The surface this binder covers is a patchwork of short helices and loops, with prolines and other nonpolar side chains flanked by charged ones. It belongs to a probable molybdenum cofactor guanylyltransferase from bacteria, and the minibinder lies against it mainly through two helices.

The target's sequence is: MATNVGAVVLCGGESRRMGRPKAGLPFGPETLLARVVRLVSTVARPVVVVAAADQEVRDLPDSVRVVRDSRSGRGPLQGLADGLSALPPGVEFAYVTAADAPFLEPAWVELLVDRIGGHDLALPNCDGRRHPLAALYRVAPALAAIRGLLDQDQLRVGRLAESLRTRTIDADELRGVDPELRTLRNLNTPDDYVRALEDAGFTGCDGAQNGS

The binder starts as: SDTPAELGLTPGDKKEYNRDLAAMVRAMMMVMRRHLRSLGDRPMSPFVAELFRESLGFLEDSFDVVKSEKLKRDIEALANEIRRLLKKYDDSQ

Folding the sequences together gives this model.
Amino acid sequence: MATNVGAVVLCGGESRRMGRPKAGLPFGPETLLARVVRLVSTVARPVVVVAAADQEVRDLPDSVRVVRDSRSGRGPLQGLADGLSALPPGVEFAYVTAADAPFLEPAWVELLVDRIGGHDLALPNCDGRRHPLAALYRVAPALAAIRGLLDQDQLRVGRLAESLRTRTIDADELRGVDPELRTLRNLNTPDDYVRALEDAGFTGCDGAQNGS
Amino acid sequence: SDTPAELGLTPGDKKEYNRDLAAMVRAMMMVMRRHLRSLGDRPMSPFVAELFRESLGFLEDSFDVVKSEKLKRDIEALANEIRRLLKKYDDSQ
């Protein structure tokens, strides 16, 4: 586990496509949120979960801090600010993920830690798409930039990359540790969810030997 | 404009969100019905019991959030079946 690397898991808030039930979706014997927390905890500590004010979160370890969105309706950038603000002062870096990434590969996080160097953001860019919610941030400058953007009513997470010293990590590097880019699998549709359960072996009573 | 629409869901986004939520709940219920059929009359393993327990929690959380009255009835029916099976399992431990 890398020294001074924490994590922020964004499960709630006023994000456009997700509400609170998605984080609570069953994924085998855990909630989707609990699974993501478990996976990221193997490479980052402490873990902060950002949830909506009225969102119930189930089955998280006592060591996980849950914080509530401070300004409802301001999107993922506000949630990220709340999460980063909740990390202890000794935490220099934070891996940021959405709660709907059940196939997070720990080596993905380790690669980003190795690559960030003196930059403020290690940002995956795969097939022309940036992934700021599967990325590593230097906490202090990221938080300062986020607060500046929020003060200007700039609510898009993509604007954050332009405000930071960003190291872009391309698909070829990422495939070196995650050949199928499983870390980037998000559950956006019912079909995504069912396929993820099938791939994990959770669509039958026997809990398929390969999926548990 | 960066009005409430920029800060949150517009009325159209909220309608689309509720539709997507209902679809996700129905997908989860479909998978749970597969588990019920596969289980049949056999006793649950601890793994399956925990899976059903998480599913029950999700169904209970979803009941108050979904808008369709038919879906609410379907949720309650499935939740009741799961509660019955979990009680049988818990009593046998």

All structures and binding outcomes here are computational estimates, and none has been measured. Each variant is compared with the baseline, the best design up to that point.

We begin in the binder's first helix with p.His35Gln, and the modelled interface improves. Histidine hydrogen-bonds to the target backbone at Phe202 and Gly204. Glutamine keeps the Phe202 bond, while its own backbone pairs with that of target Thr203. It may simply fit this loop better than the ring does. This becomes the baseline.

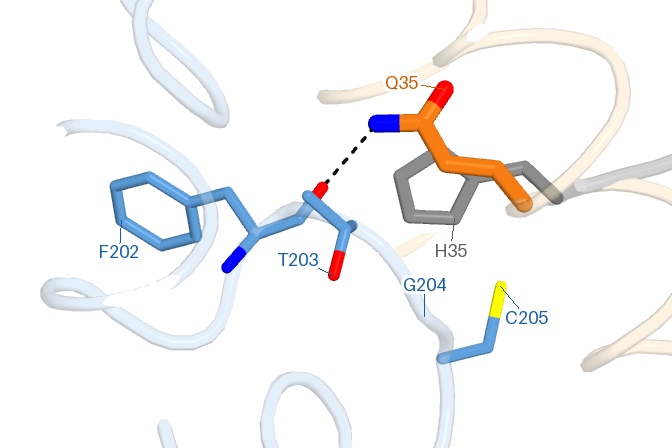
The p.His35Gln swap beside target Phe202, Thr203 and Gly204, with the old side chain gray, the new one orange and target residues blue. These views use one predicted model apiece and draw its polar contacts as dashes; the text follows the consensus of the predictions, so the two can differ.

In the second helix, p.Leu51Met is predicted to boost binding. Both side chains rest on target Gly28, so the contacts leave the gain unexplained, though unbranched methionine may settle more easily against the loop. We keep it.

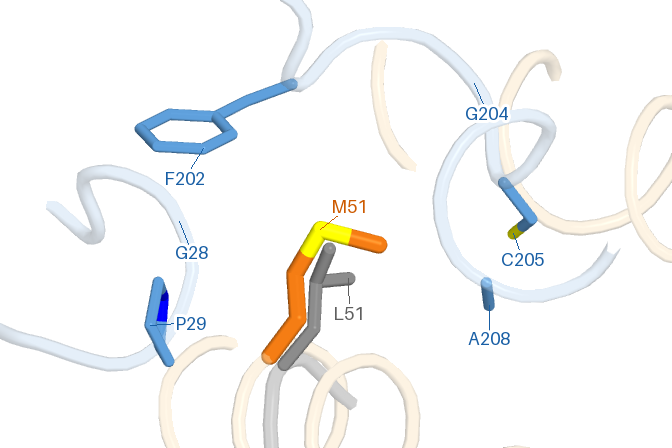
The p.Leu51Met swap near target Gly28, Pro29 and Phe202.

With p.Arg34Glu, the variant ranks far lower. The first-helix arginine forms a salt bridge with target Glu198 and touches Thr203. With glutamate, the model cannot place the binder reliably, plausibly in part because two negative charges would meet. Arginine stays.

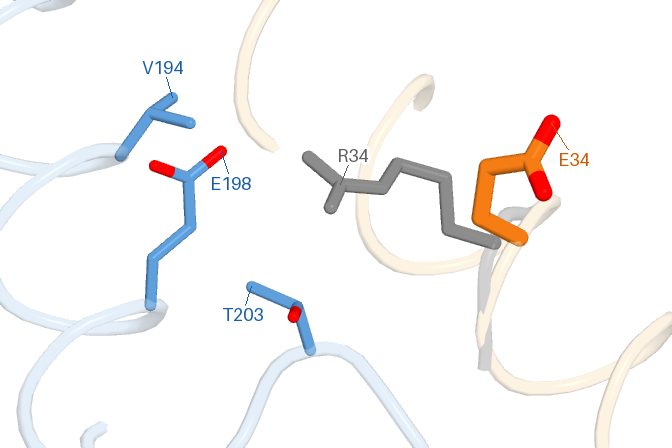
The p.Arg34Glu variant laid onto the baseline pose, near target Glu198 and Thr203.

Further along that helix, p.Leu39Val is predicted to diminish binding. Either residue contacts target Cys205, but binder Arg34 loses touch with target Thr203. Valine is shorter and less suited to a helix, which could account for the cost. Leucine is retained.

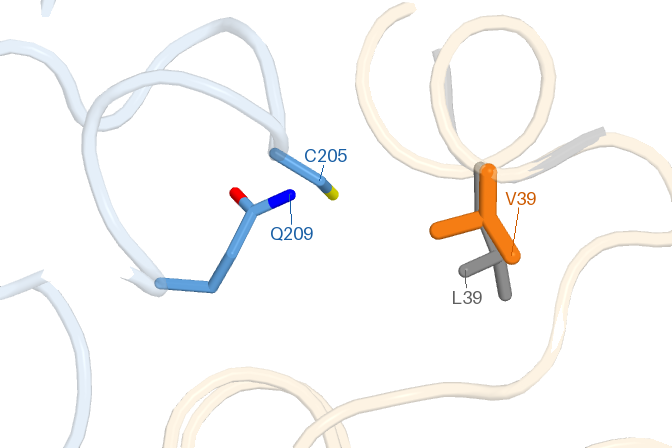
The p.Leu39Val swap with target Cys205 and Gln209.

In the loop between the binder's helices, p.Arg42Leu is predicted to be severely damaging. Arginine only grazes target Asp206, yet the leucine variant has no dependable pose. So light a contact hardly explains this, although attraction between the opposite charges may matter. We discard the swap.

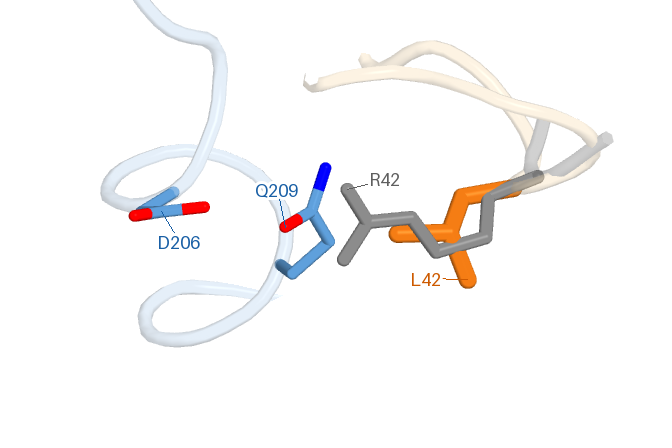
The p.Arg42Leu variant laid onto the baseline pose, near target Asp206 and Gln209.

Next, p.Glu16Asp leaves the ranking essentially unchanged. The first-helix glutamate pairs with target Arg17, whereas the shorter aspartate finds no lasting partner. That salt bridge appears dispensable, and the baseline stands.

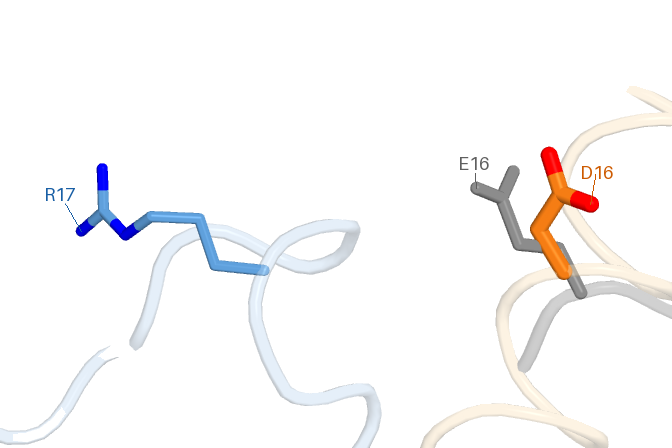
The p.Glu16Asp swap beside target Arg17.

By the model, p.Arg34Val is much less likely to bind. Valine cannot reproduce arginine's salt bridge to target Glu198, and no trustworthy pose emerges. Since valine is neutral, repulsion cannot be the whole story here; the site may want a hydrogen-bond donor. Again we keep arginine.

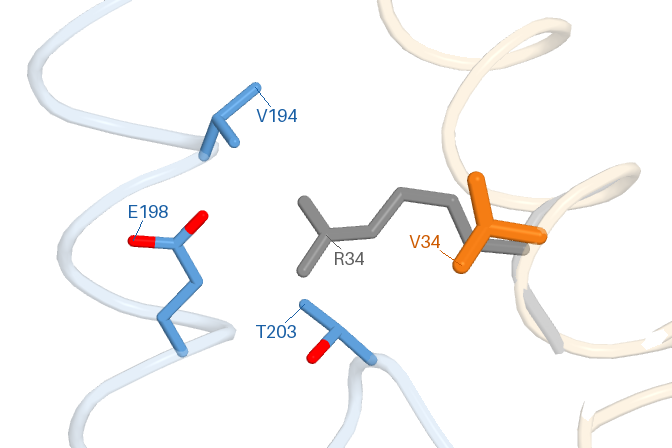
The p.Arg34Val variant laid onto the baseline pose, near target Val194, Glu198 and Thr203.

Back in the second helix, p.Glu54Val ranks higher. Glutamate bridges to target Arg58 but sits close to the like charge of Asp59. Valine gives up the bridge, keeps contact with target Pro26 and Glu30, and adds Pro29 and Thr31. Relief from repulsion, together with broader packing, probably outweighs the loss. Valine joins the baseline.

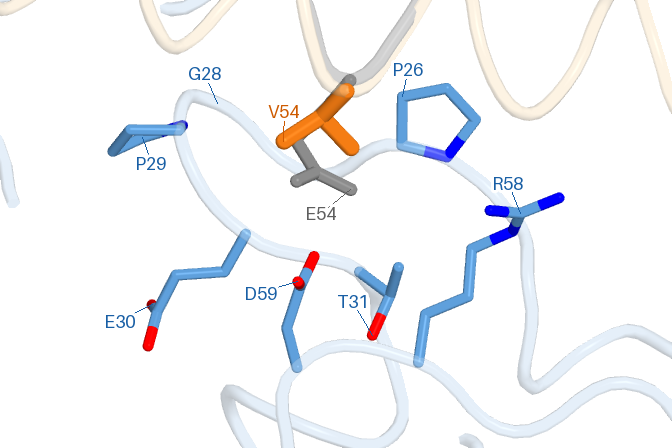
The p.Glu54Val swap among target Pro26, Pro29, Glu30, Arg58 and Asp59.

The double swap p.Asp13Glu + p.Met28Ala is predicted to be advantageous. Both lie in the first helix. Position 13 has no stable target contact either way, while alanine keeps methionine's contact with target Tyr193 and loses Pro26. A smaller residue may let the helix settle, as binder Met24 now reaches target Thr189, but neither swap can be credited alone. Both carry forward.

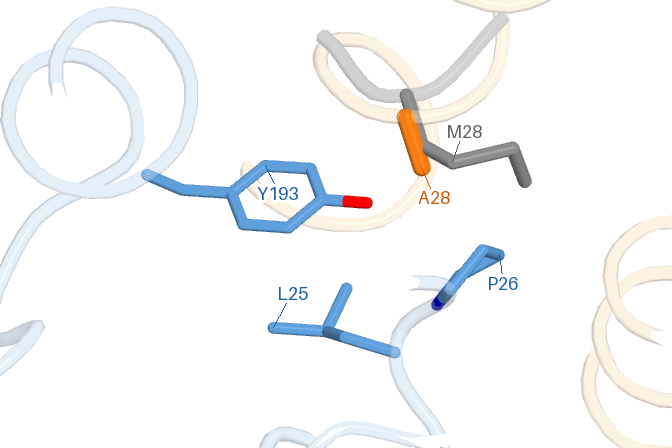
The p.Met28Ala swap near target Leu25, Pro26 and Tyr193.

On this baseline, p.Arg34Asn is predicted to be tolerated. The salt bridge to target Glu198 gives way to a hydrogen bond with the backbone of Thr203. Positive charge therefore seems optional: arginine and asparagine side chains can both donate hydrogen bonds, which glutamate and valine cannot. With no gain, arginine remains.

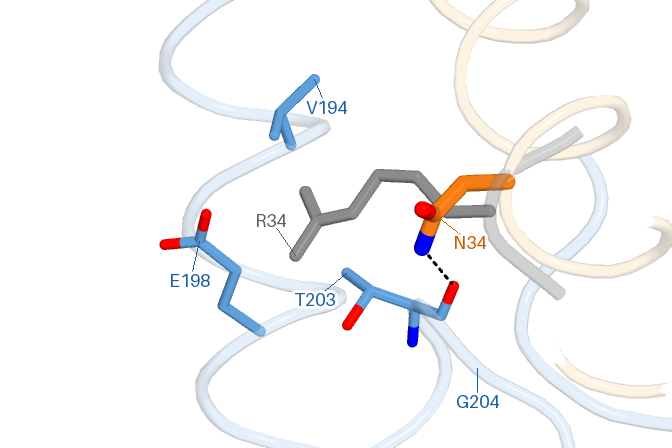
The p.Arg34Asn swap with target Glu198 and Thr203.

With p.Met24Glu + p.Ala28Phe, the modelled interface deteriorates sharply. In the baseline, methionine nestles among target Leu25, Thr189, Pro190 and Tyr193, and alanine also meets Tyr193. The variant cannot be placed with confidence. Burying a charge, crowding in a ring, or both could be responsible. Neither swap is kept.

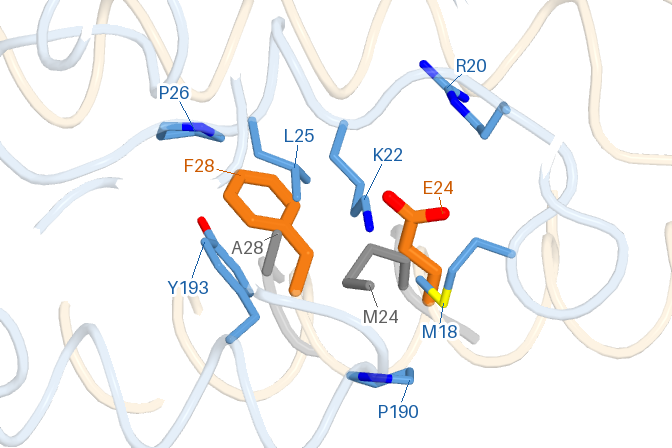
The p.Met24Glu + p.Ala28Phe variant laid onto the baseline pose, near target Leu25, Pro190 and Tyr193.

The second-helix swap p.Phe58Tyr ranks level with the baseline. Both rings lie across target Gly24, Leu25 and Pro26, suggesting that the extra hydroxyl adds little. Phenylalanine stays.

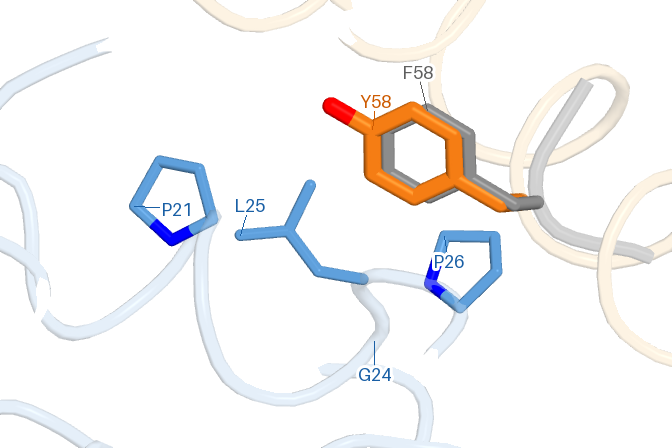
The p.Phe58Tyr swap against target Gly24, Leu25 and Pro26.

For p.Val54Trp, the prediction is diminished binding. Tryptophan hydrogen-bonds to the backbone of target Pro29 and reaches Asp59, but loses valine's packing against Pro26 and Pro29. Binder Ala28 and Phe47 also part from target Tyr193 and Ala208, respectively, so the bulky ring may disturb how both helices sit. We keep valine.

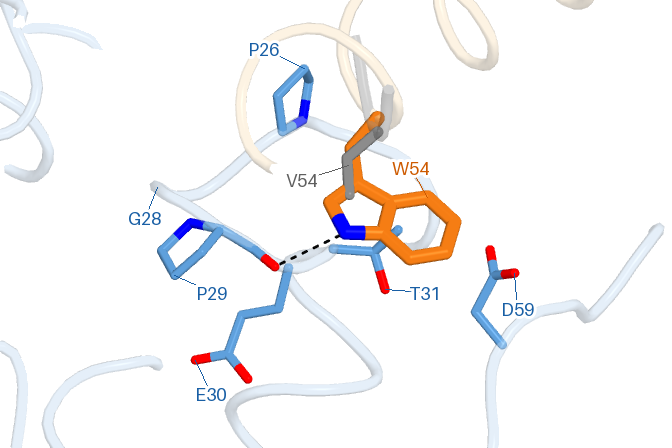
The p.Val54Trp swap near target Pro26, Pro29 and Asp59.

At the same position, p.Val54Arg is about as likely to bind as the baseline, by the model. Arginine preserves contact with target Pro26, Pro29 and Glu30, and trades Thr31 for a salt bridge with Asp59. A long side chain seems acceptable here if it is flexible and suitably charged, but valine remains.

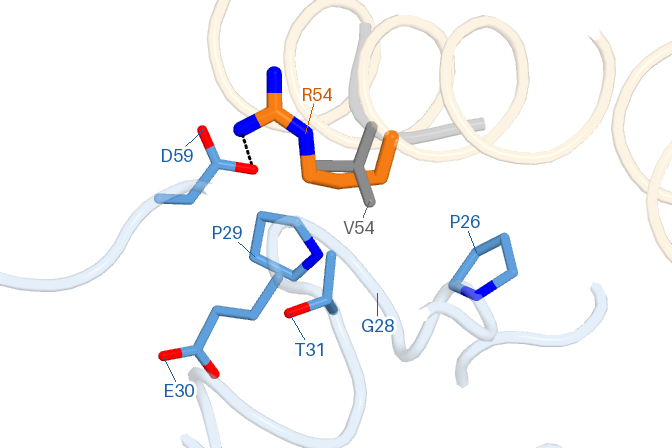
The p.Val54Arg swap with target Pro29, Glu30 and Asp59.

In the first helix, p.Ala23Leu is predicted to be neutral. Alanine and leucine alike merely brush target Pro190, so the added bulk apparently finds little to do. The baseline is unchanged.

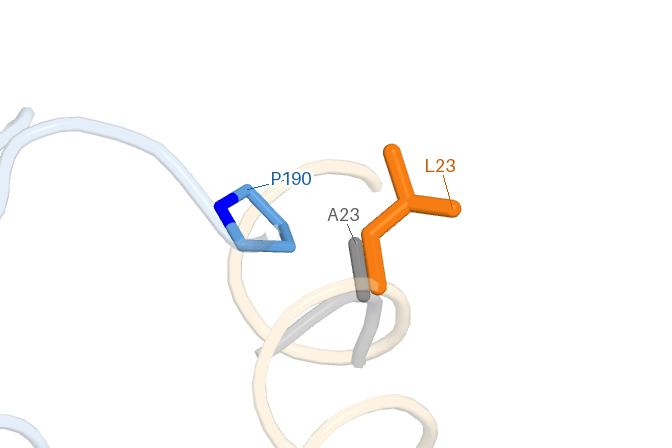
The p.Ala23Leu swap beside target Pro190.

The modelled interface holds steady with p.Gln35Ile. Isoleucine loses the hydrogen bond to target Phe202 but still lies against Thr203 and Gly204, while binder Met51 picks up target Pro29. Fit may count for more here than that bond. Glutamine is retained.

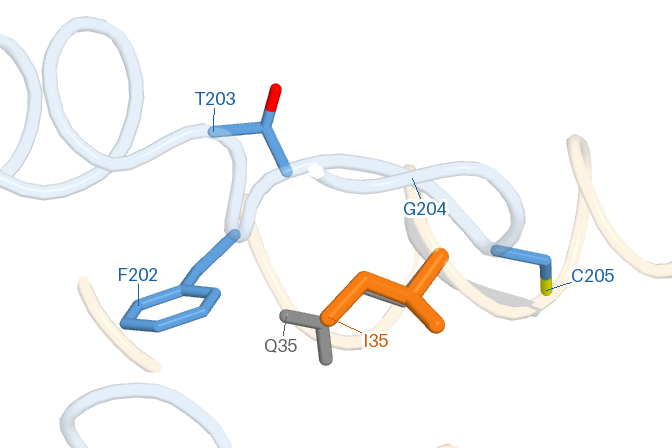
The p.Gln35Ile swap near target Phe202, Thr203 and Gly204.

In the binder's opening loop, p.Ala5Met ranks about the same. Alanine has only glancing contact with target Arg20 and Asp54, and methionine makes none that persists. This position seems peripheral, and we leave it as alanine.

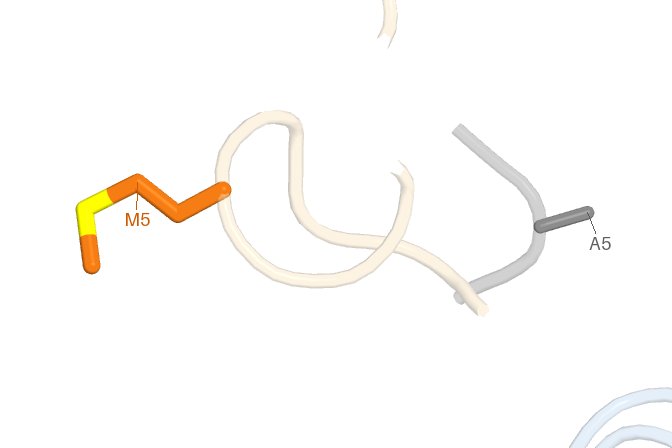
The p.Ala5Met swap, with the baseline binder laid onto the variant's pose.

The best design overall thus carries p.Asp13Glu + p.Met28Ala + p.His35Gln + p.Leu51Met + p.Glu54Val. It ranks far higher than the start, and its interface is predicted with confidence.

Its sequence is: SDTPAELGLTPGEKKEYNRDLAAMVRAAMMVMRRQLRSLGDRPMSPFVAEMFRVSLGFLEDSFDVVKSEKLKRDIEALANEIRRLLKKYDDSQ

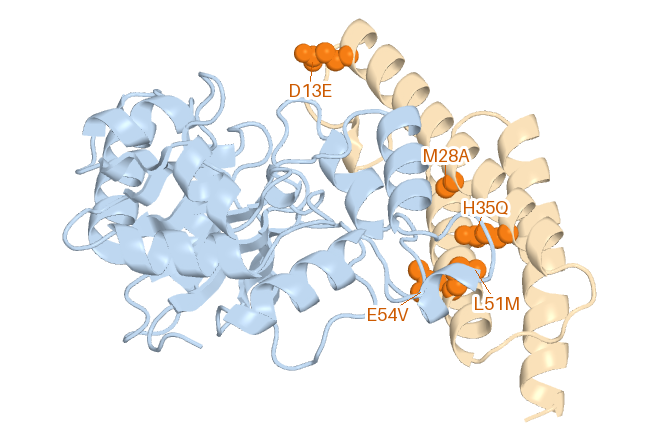
The whole final complex, with the target pale blue, the binder pale orange and side chains that differ from the start as orange spheres.

So what does this target want? Along the binder's first helix, the predictions favor a nonpolar face: Met24 among target Leu25, Pro190 and Tyr193, a small Ala28 beside it, and Val31 against target Leu197. The evidence for positions 24 and 28 comes only from paired swaps. Further along, they favor a hydrogen-bond donor at 34, glutamine or isoleucine at 35, leucine at 39, and arginine at 42, which in the final model bridges to target Asp206.

On the second helix, they favor methionine at 51, valine or arginine at 54, and phenylalanine or tyrosine at 58, together covering the target from Gly24 to Thr31. Binder positions 5, 16 and 23 seem indifferent to the swaps tried.

The predictions argue against glutamate near the target's acidic residues, as at binder positions 34 and 54, and against valine at 34 or 39, leucine at 42, tryptophan at 54, and the combination of an acid at 24 with a large ring at 28.